The target was a bacterial DUF2442 domain-containing protein.

Target sequence: MEKVIKVVPKEDFRLLITFNTGETKLFDARSYLEKGVFTKLKQPELFRQAYVAFDTVCWPGELDIAPETLYDASVPLSVCEDPPEYKSG

Starting nanobody (VHH) sequence: QLQLQESGPGLVKPSETLSLTCTVSGGSVSSSNDSWGWIRQPPGKGLEWIGHIRSSGTASYNPSLENRVTISVDTSKNQFSLKLSSVTAADTAVYYCARRHRQREVYLTRRVRGQGTLVTVSS

Structure prediction before any mutation:
Amino acid sequence: MEKVIKVVPKEDFRLLITFNTGETKLFDARSYLEKGVFTKLKQPELFRQAYVAFDTVCWPGELDIAPETLYDASVPLSVCEDPPEYKSG
Amino acid sequence: QLQLQESGPGLVKPSETLSLTCTVSGGSVSSSNDSWGWIRQPPGKGLEWIGHIRSSGTASYNPSLENRVTISVDTSKNQFSLKLSSVTAADTAVYYCARRHRQREVYLTRRVRGQGTLVTVSS
């Protein structure tokens, strides 16, 4: 019963996600952005508008990824370096 | 086809309660795999989650708003609603109602959203 409580967009289409378990994990979205309407998120300005709604990660354009998918495909931050956030334009 | 429409006053005075209704057509607010939510966008800013409610009546709210927000369902009118109390100018935003449908084996989803309604908090 995974729920997303916080999301921080990172460079190279990655997301730093905090779950209701207290875990913070890094999700690599690149392979998911090759699919159908999600290809529009290859625009970094749109990707970085990720936000939490409905206990998961959502984007403008009414797109989301299921929280179970985010949890299962993410790696714990303790196993990887924390990539830099997008810089303010 | 499922459609959502926001309704309610476009102008609310500071300290009063913002009250919006979302009317659902082409589907049922009681559907067991659906969540019904409210999202807002202040002028020039990003989208902010307000909260959602499941058909069971269980609600989840953005912690920054939870002391002021109530979301409820009226099954007889096929509607759900938002009440946000003690508003200030910071609550001026376009408000959207939305549905998230949970479907097994679908990990990338597209939600249905209303057109949005501007609510201005002003004297």

All structures and outcomes described here were computed, and none was measured.

## Trial 1

Arg100Ile, in the binder's CDR3, ranked worse than the reference (the best design so far, here the starting one) and was discarded. Arg100 had lain against target Phe54 and formed a salt bridge with target Asp64. Isoleucine is shorter and uncharged, so losing that ion pair was a likely cause, although the variant could not be docked with confidence.

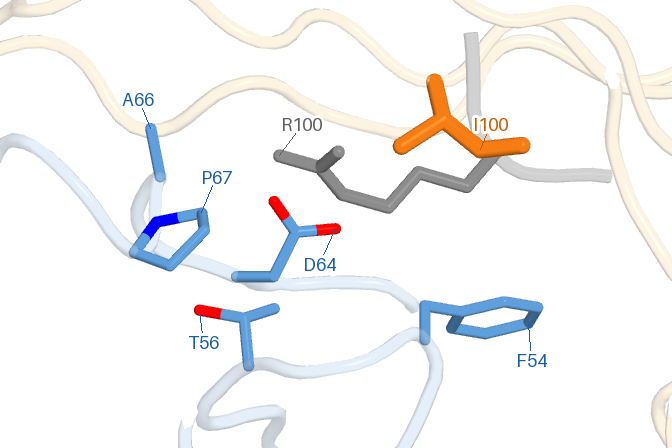
Arg100Ile near target Phe54 and Asp64, with the old side chain in gray, the new one in orange and target residues in blue. Throughout, dashed lines are the polar contacts of just the one model drawn; the text counts only contacts that most of the models share.

## Trial 2

Gly37Asp/Ala98Val/Arg100Gln also ranked worse. Binder Gly37 in CDR1 had grazed target Phe54, while Ala98 and Arg100 in CDR3 rested against it. No reliable pose emerged. Crowding of the ring and loss of the Arg100 salt bridge were both plausible but could not be separated.

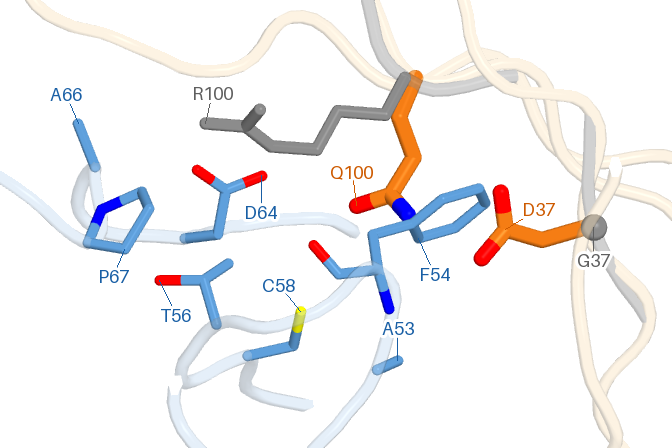
Arg100Gln and Gly37Asp, overlaid on the reference pose, with target Phe54, Cys58 and Asp64.

## Trial 3

Combining Gly37Thr/Arg54His/Thr109Asp gave a worse rank and an uncertain placement. Binder Arg54 in CDR2 had formed a salt bridge with target Asp55, and binder Thr109 in CDR3 had hydrogen-bonded to target Asp64. Removing a positive charge and adding a negative one probably suited this acidic surface poorly.

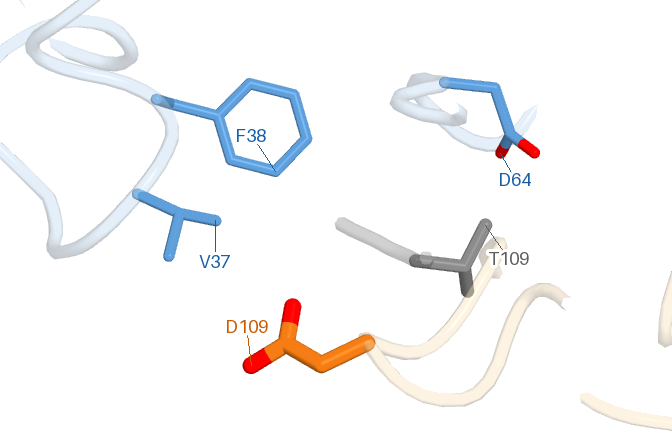
Thr109Asp, overlaid on the reference pose, with target Val37, Phe38 and Asp64.

## Trial 4

The Gly37Ile/Thr109Met variant ranked worse. Methionine cannot replace the threonine hydroxyl beside target Asp64, and isoleucine adds bulk where glycine had approached target Phe54. Either could have mattered, but the new contacts were unresolved.

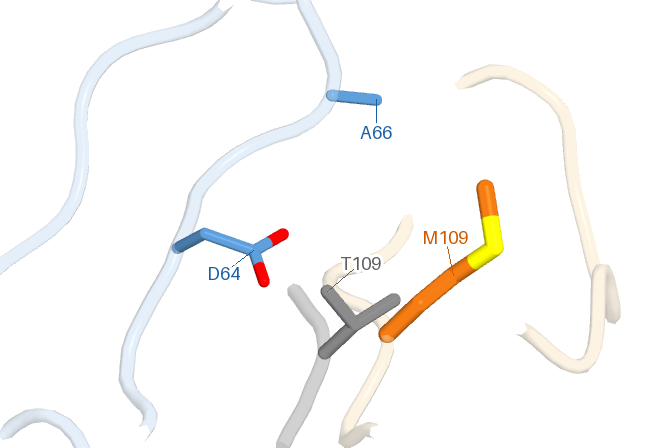
Thr109Met beside target Asp64 and Ala66.

## Trial 5

Tyr107Val, in CDR3, ranked better and became the reference. The tyrosine had contacted target Tyr32 and Thr69 and hydrogen-bonded to target Lys35. Valine kept the Thr69 contact and a main-chain hydrogen bond with target Ala66. Because it added nothing new, the contacts did not explain the gain; a β-branched residue may have favored an extended backbone here.

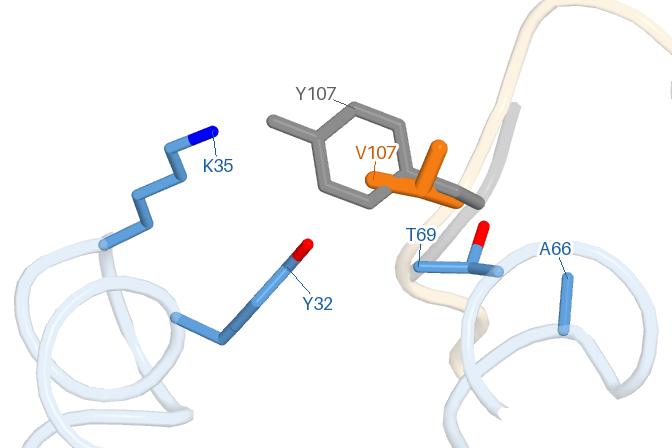
Tyr107Val among target Tyr32, Lys35, Ala66 and Thr69.

## Trial 6

With Ala98Asp alone, the design ranked far worse. The alanine had sat against target Phe54, and the variant had no dependable pose. Burying a carboxylate beside an aromatic ring would be expected to carry a heavy desolvation cost.

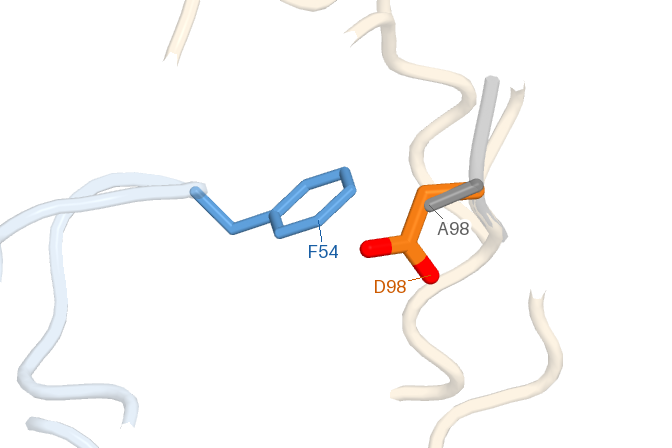
Ala98Asp next to target Phe54.

## Trial 7

Thr109Ser/Arg111Lys ranked worse. In CDR3, binder Arg111 had lain across target Phe54, Cys58 and Glu62, formed salt bridges with target Glu62 and Asp64, and hydrogen-bonded to the backbone of target Leu63. Serine preserves the hydroxyl at 109, whereas lysine keeps the charge but lacks arginine's flat guanidinium group. Poorer packing at 111 was therefore plausible, though the pose was uncertain and neither mutation was tested alone.

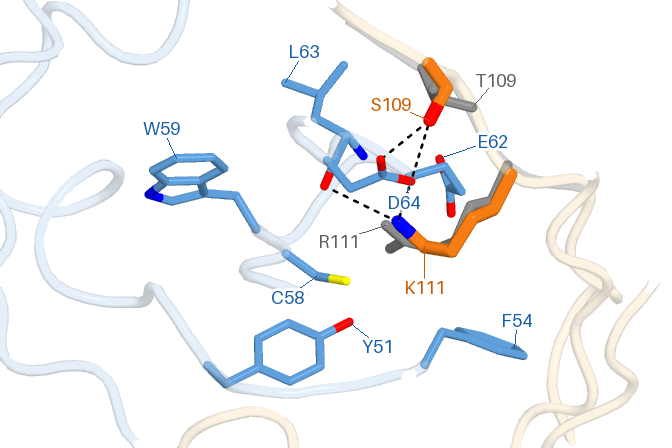
Arg111Lys and Thr109Ser with target Phe54, Cys58, Glu62 and Asp64.

## Trial 8

Ala98Phe ranked far worse, with no trustworthy model of the complex. Both a charged and a large nonpolar replacement had now fared badly, suggesting that the space against target Phe54 held little more than a methyl group.

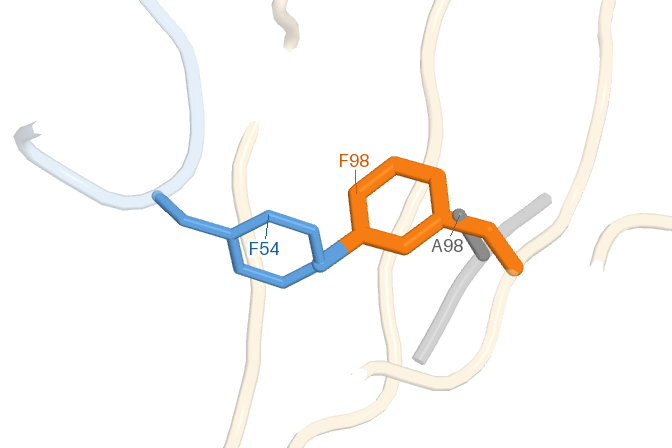
Ala98Phe next to target Phe54.

## Trial 9

The CDR3 mutations Arg100Gly/Val107Ala/Arg110Ala together ranked far worse. They removed the side chain paired with target Asp64, shortened the one touching target Thr69, and truncated an arginine that had only brushed target Val37 and Gly61 to Leu63. The binder could not be placed reliably, perhaps because it both lost contacts and gained flexibility.

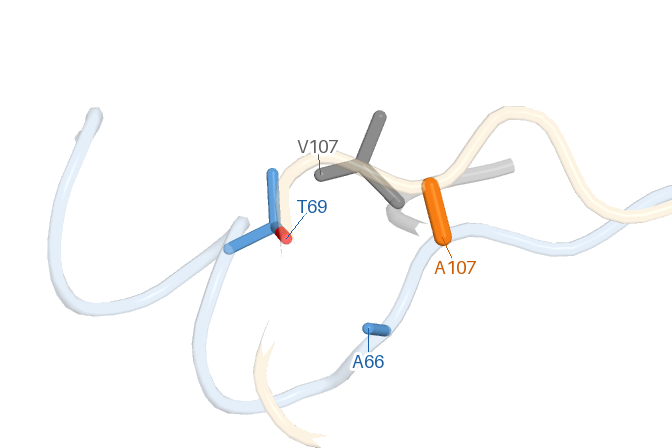
Val107Ala near target Ala66 and Thr69.

## Trial 10

Ala98Tyr/Arg100Gly/Arg110Tyr likewise ranked far worse, and its binding mode was unclear. Tyrosine at 98 probably crowded target Phe54, as inferred for phenylalanine, while glycine at 100 could not pair with target Asp64. The effect of replacing the lightly engaged binder Arg110 remained unknown.

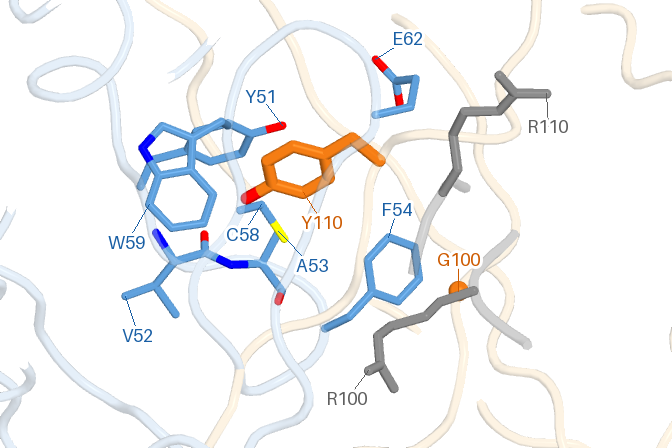
Arg100Gly and Arg110Tyr, overlaid on the reference pose, with target Tyr51, Phe54 and Glu62.

## Trial 11

Introducing Gly37Pro made the rank far worse. Glycine had made only marginal contact with target Phe54, so lost packing hardly explained the result. Proline may have distorted the backbone at the end of CDR1, but no firm pose was available to confirm this.

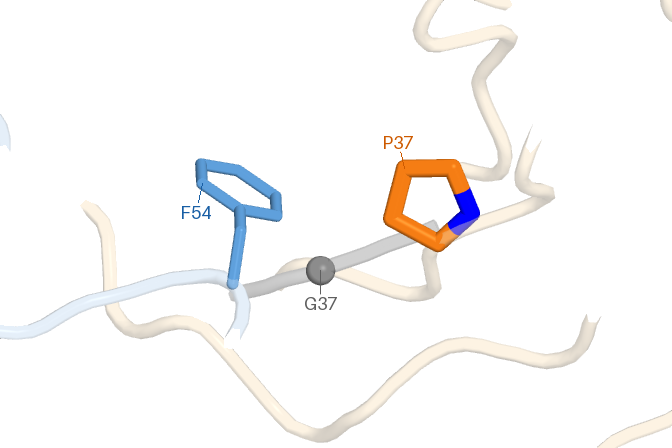
Gly37Pro near target Phe54.

## Trial 12

Arg102Leu, in CDR3, ranked worse. The arginine had formed a salt bridge with Glu68 on a target helix. Leucine's contacts could not be assigned, but it offers a carboxylate neither charge nor a hydrogen bond, which probably accounted for the decline.

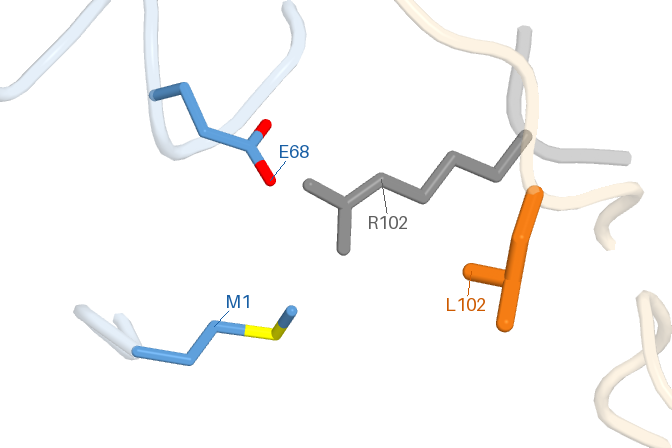
Arg102Leu with target Met1 and Glu68.

## Trial 13

For Arg100Phe/Val107Ile/Arg110Tyr, the rank was far worse and the docking ambiguous. Phenylalanine could not maintain the salt bridge to target Asp64, a likely contributor. Isoleucine was a modest change beside target Thr69, but neither its effect nor that of binder Tyr110 was isolated.

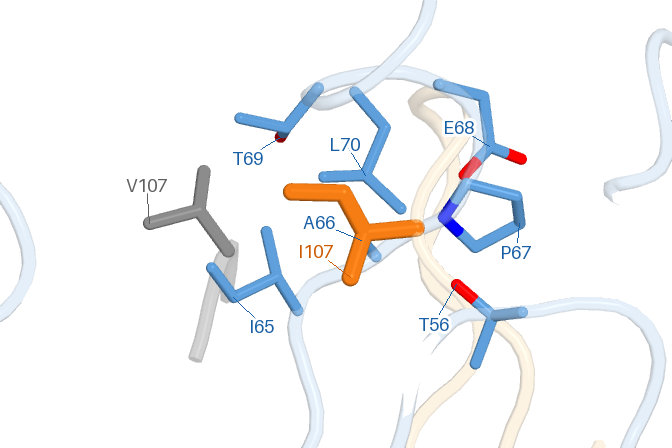
Val107Ile, overlaid on the reference pose, with target Ala66, Pro67, Glu68 and Thr69.

## Trial 14

Ala98Phe/Arg100Phe/Arg102Asn ranked far worse and yielded no convincing complex. It gave up the salt bridges to target Asp64 and Glu68 and enlarged the residue facing target Phe54. Given trial 8, Ala98Phe alone might have sufficed.

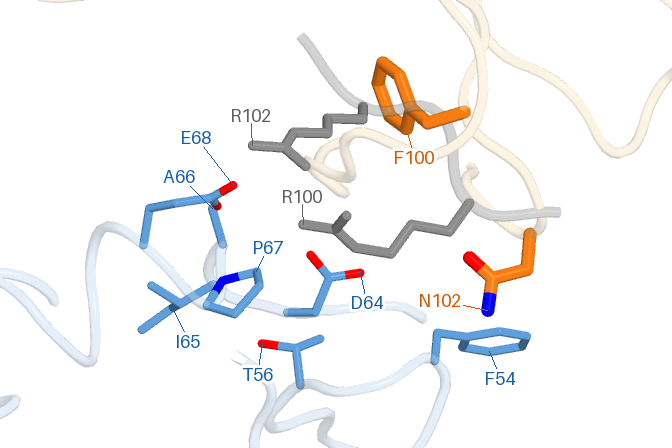
Arg100Phe and Arg102Asn with target Phe54, Asp64 and Glu68.

## Trial 15

On its own, Arg100Tyr ranked worse. Tyrosine could in principle stack on target Phe54 and donate a hydrogen bond to target Asp64, yet no well-defined pose resulted. Every replacement tried here was uncharged and occurred in a worse design, suggesting that arginine's charge mattered.

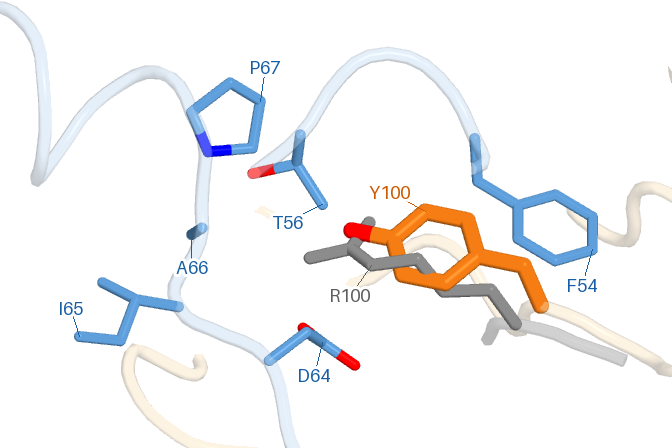
Arg100Tyr near target Phe54, Thr56 and Asp64.

## Trial 16

Ser35Trp/Arg111Phe ranked far better, and both mutations joined Val107 in the reference. In CDR1, Trp35 kept serine's contact with target Phe54 and added a hydrogen bond to target Asp55. Binder Phe111 lost arginine's salt bridges and its bond to target Leu63, but still covered target Phe54, Cys58 and Glu62 and kept the main-chain hydrogen bond with Glu62.

Elsewhere, binder Arg100 gained contact with target Thr56, and a like-charge approach between binder Arg54 and target Lys3 disappeared. Binder Trp49 lost contact with target Val52, and binder His52 lost a hydrogen bond to target Asp55. Fuller aromatic enclosure of target Phe54 may have outweighed the losses, although neither mutation could be credited alone.

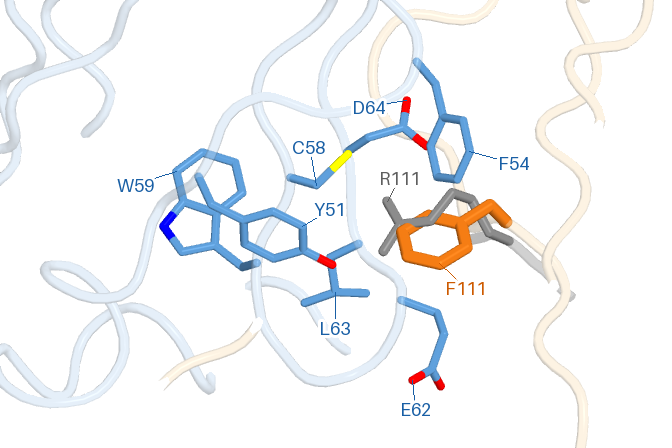
Arg111Phe among target Phe54, Cys58, Glu62 and Asp64.

## Trial 17

Trp35Ser/Thr109Pro/Phe111Arg ranked far worse. It undid both preceding mutations and put proline where the binder's main chain had hydrogen-bonded with that of target Asp64. The variant differed from the trial 5 design only by this proline, yet lacked a credible pose. Proline has neither an amide hydrogen nor a hydroxyl and probably disrupted the pairing.

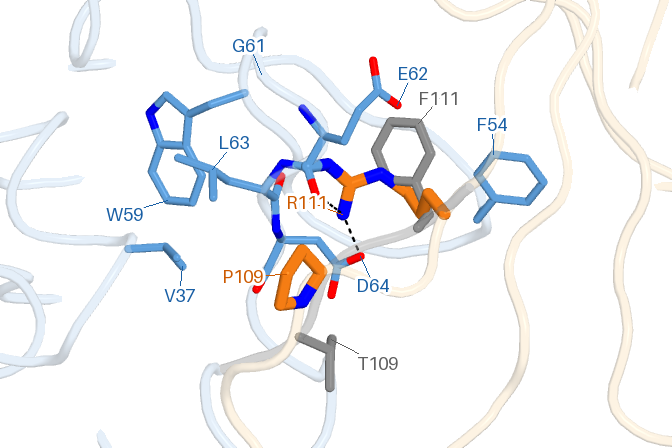
Phe111Arg and Thr109Pro with target Phe54, Glu62, Leu63 and Asp64.

## Trial 18

Trp35Tyr/Arg102Tyr/Thr109Ser ranked better, and all three mutations were kept. Binder Tyr35 preserved the contact with target Phe54 and the hydrogen bond to target Asp55, and now also packed against Asp55. Binder Tyr102 replaced the salt bridge to target Glu68 with a hydrogen bond, suggesting that a polar partner could suffice there. Binder Ser109 retained threonine's hydrogen bonds with target Asp64, and binder Arg100 gained one to the backbone of target Phe54. The individual contributions were not separated.

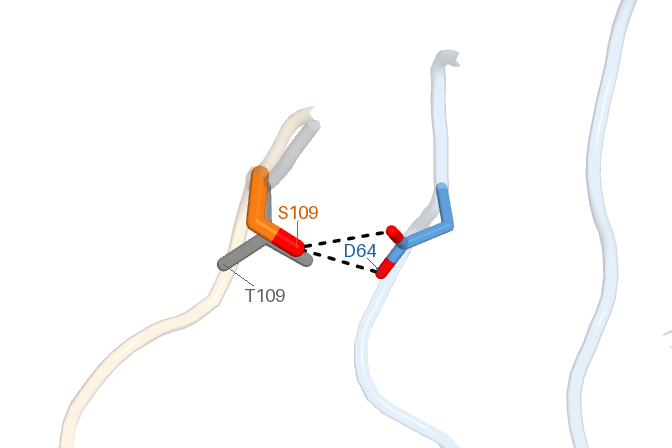
Thr109Ser beside target Asp64.

## Final design and target preferences

The trial 18 design was the best overall and ranked far better than the start, from which it differed by Ser35Tyr/Arg102Tyr/Tyr107Val/Thr109Ser/Arg111Phe. Its interface was predicted with confidence.

Final sequence: QLQLQESGPGLVKPSETLSLTCTVSGGSVSSSNDYWGWIRQPPGKGLEWIGHIRSSGTASYNPSLENRVTISVDTSKNQFSLKLSSVTAADTAVYYCARRHYQREVVLSRFVRGQGTLVTVSS

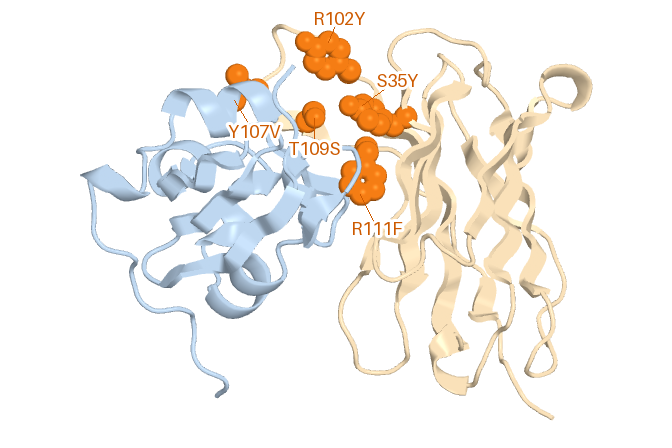
The final complex, with the target in pale blue, the binder in pale orange and side chains that differ from the start as orange spheres.

The predictions favored a binder that surrounded target Phe54, using aromatic residues at 35 and 111, a small alanine at 98, His52, and an arginine at 100 that also paired with target Asp64. They further favored main-chain hydrogen bonds from binder positions 107, 109 and 111 to target Ala66, Asp64 and Glu62, respectively, with valine at 107 and serine or threonine at 109. Long hydrogen-bond donors appeared to suit target Asp55 (tyrosine or tryptophan at 35) and Glu68 (tyrosine or arginine at 102).

Binder Arg110 contacted target Val37, Gly61 and Leu63 in the final model but was never changed alone. Binder Leu108 lay against target Tyr32, Lys35, Phe38 and Ile65. In the binder's framework, Leu47 met target Tyr51 and Pro60, Trp49 met target Ala53, and Arg113 paired with target Glu62; like His52 and Leu108, these were never varied.

The predictions disfavored bulk or negative charge at binder position 98, uncharged residues at 100, leucine at 102 and proline at 37. Evidence from combined mutations also argued, less firmly, against other replacements of Gly37, lysine at 111 and residues lacking a hydroxyl at 109.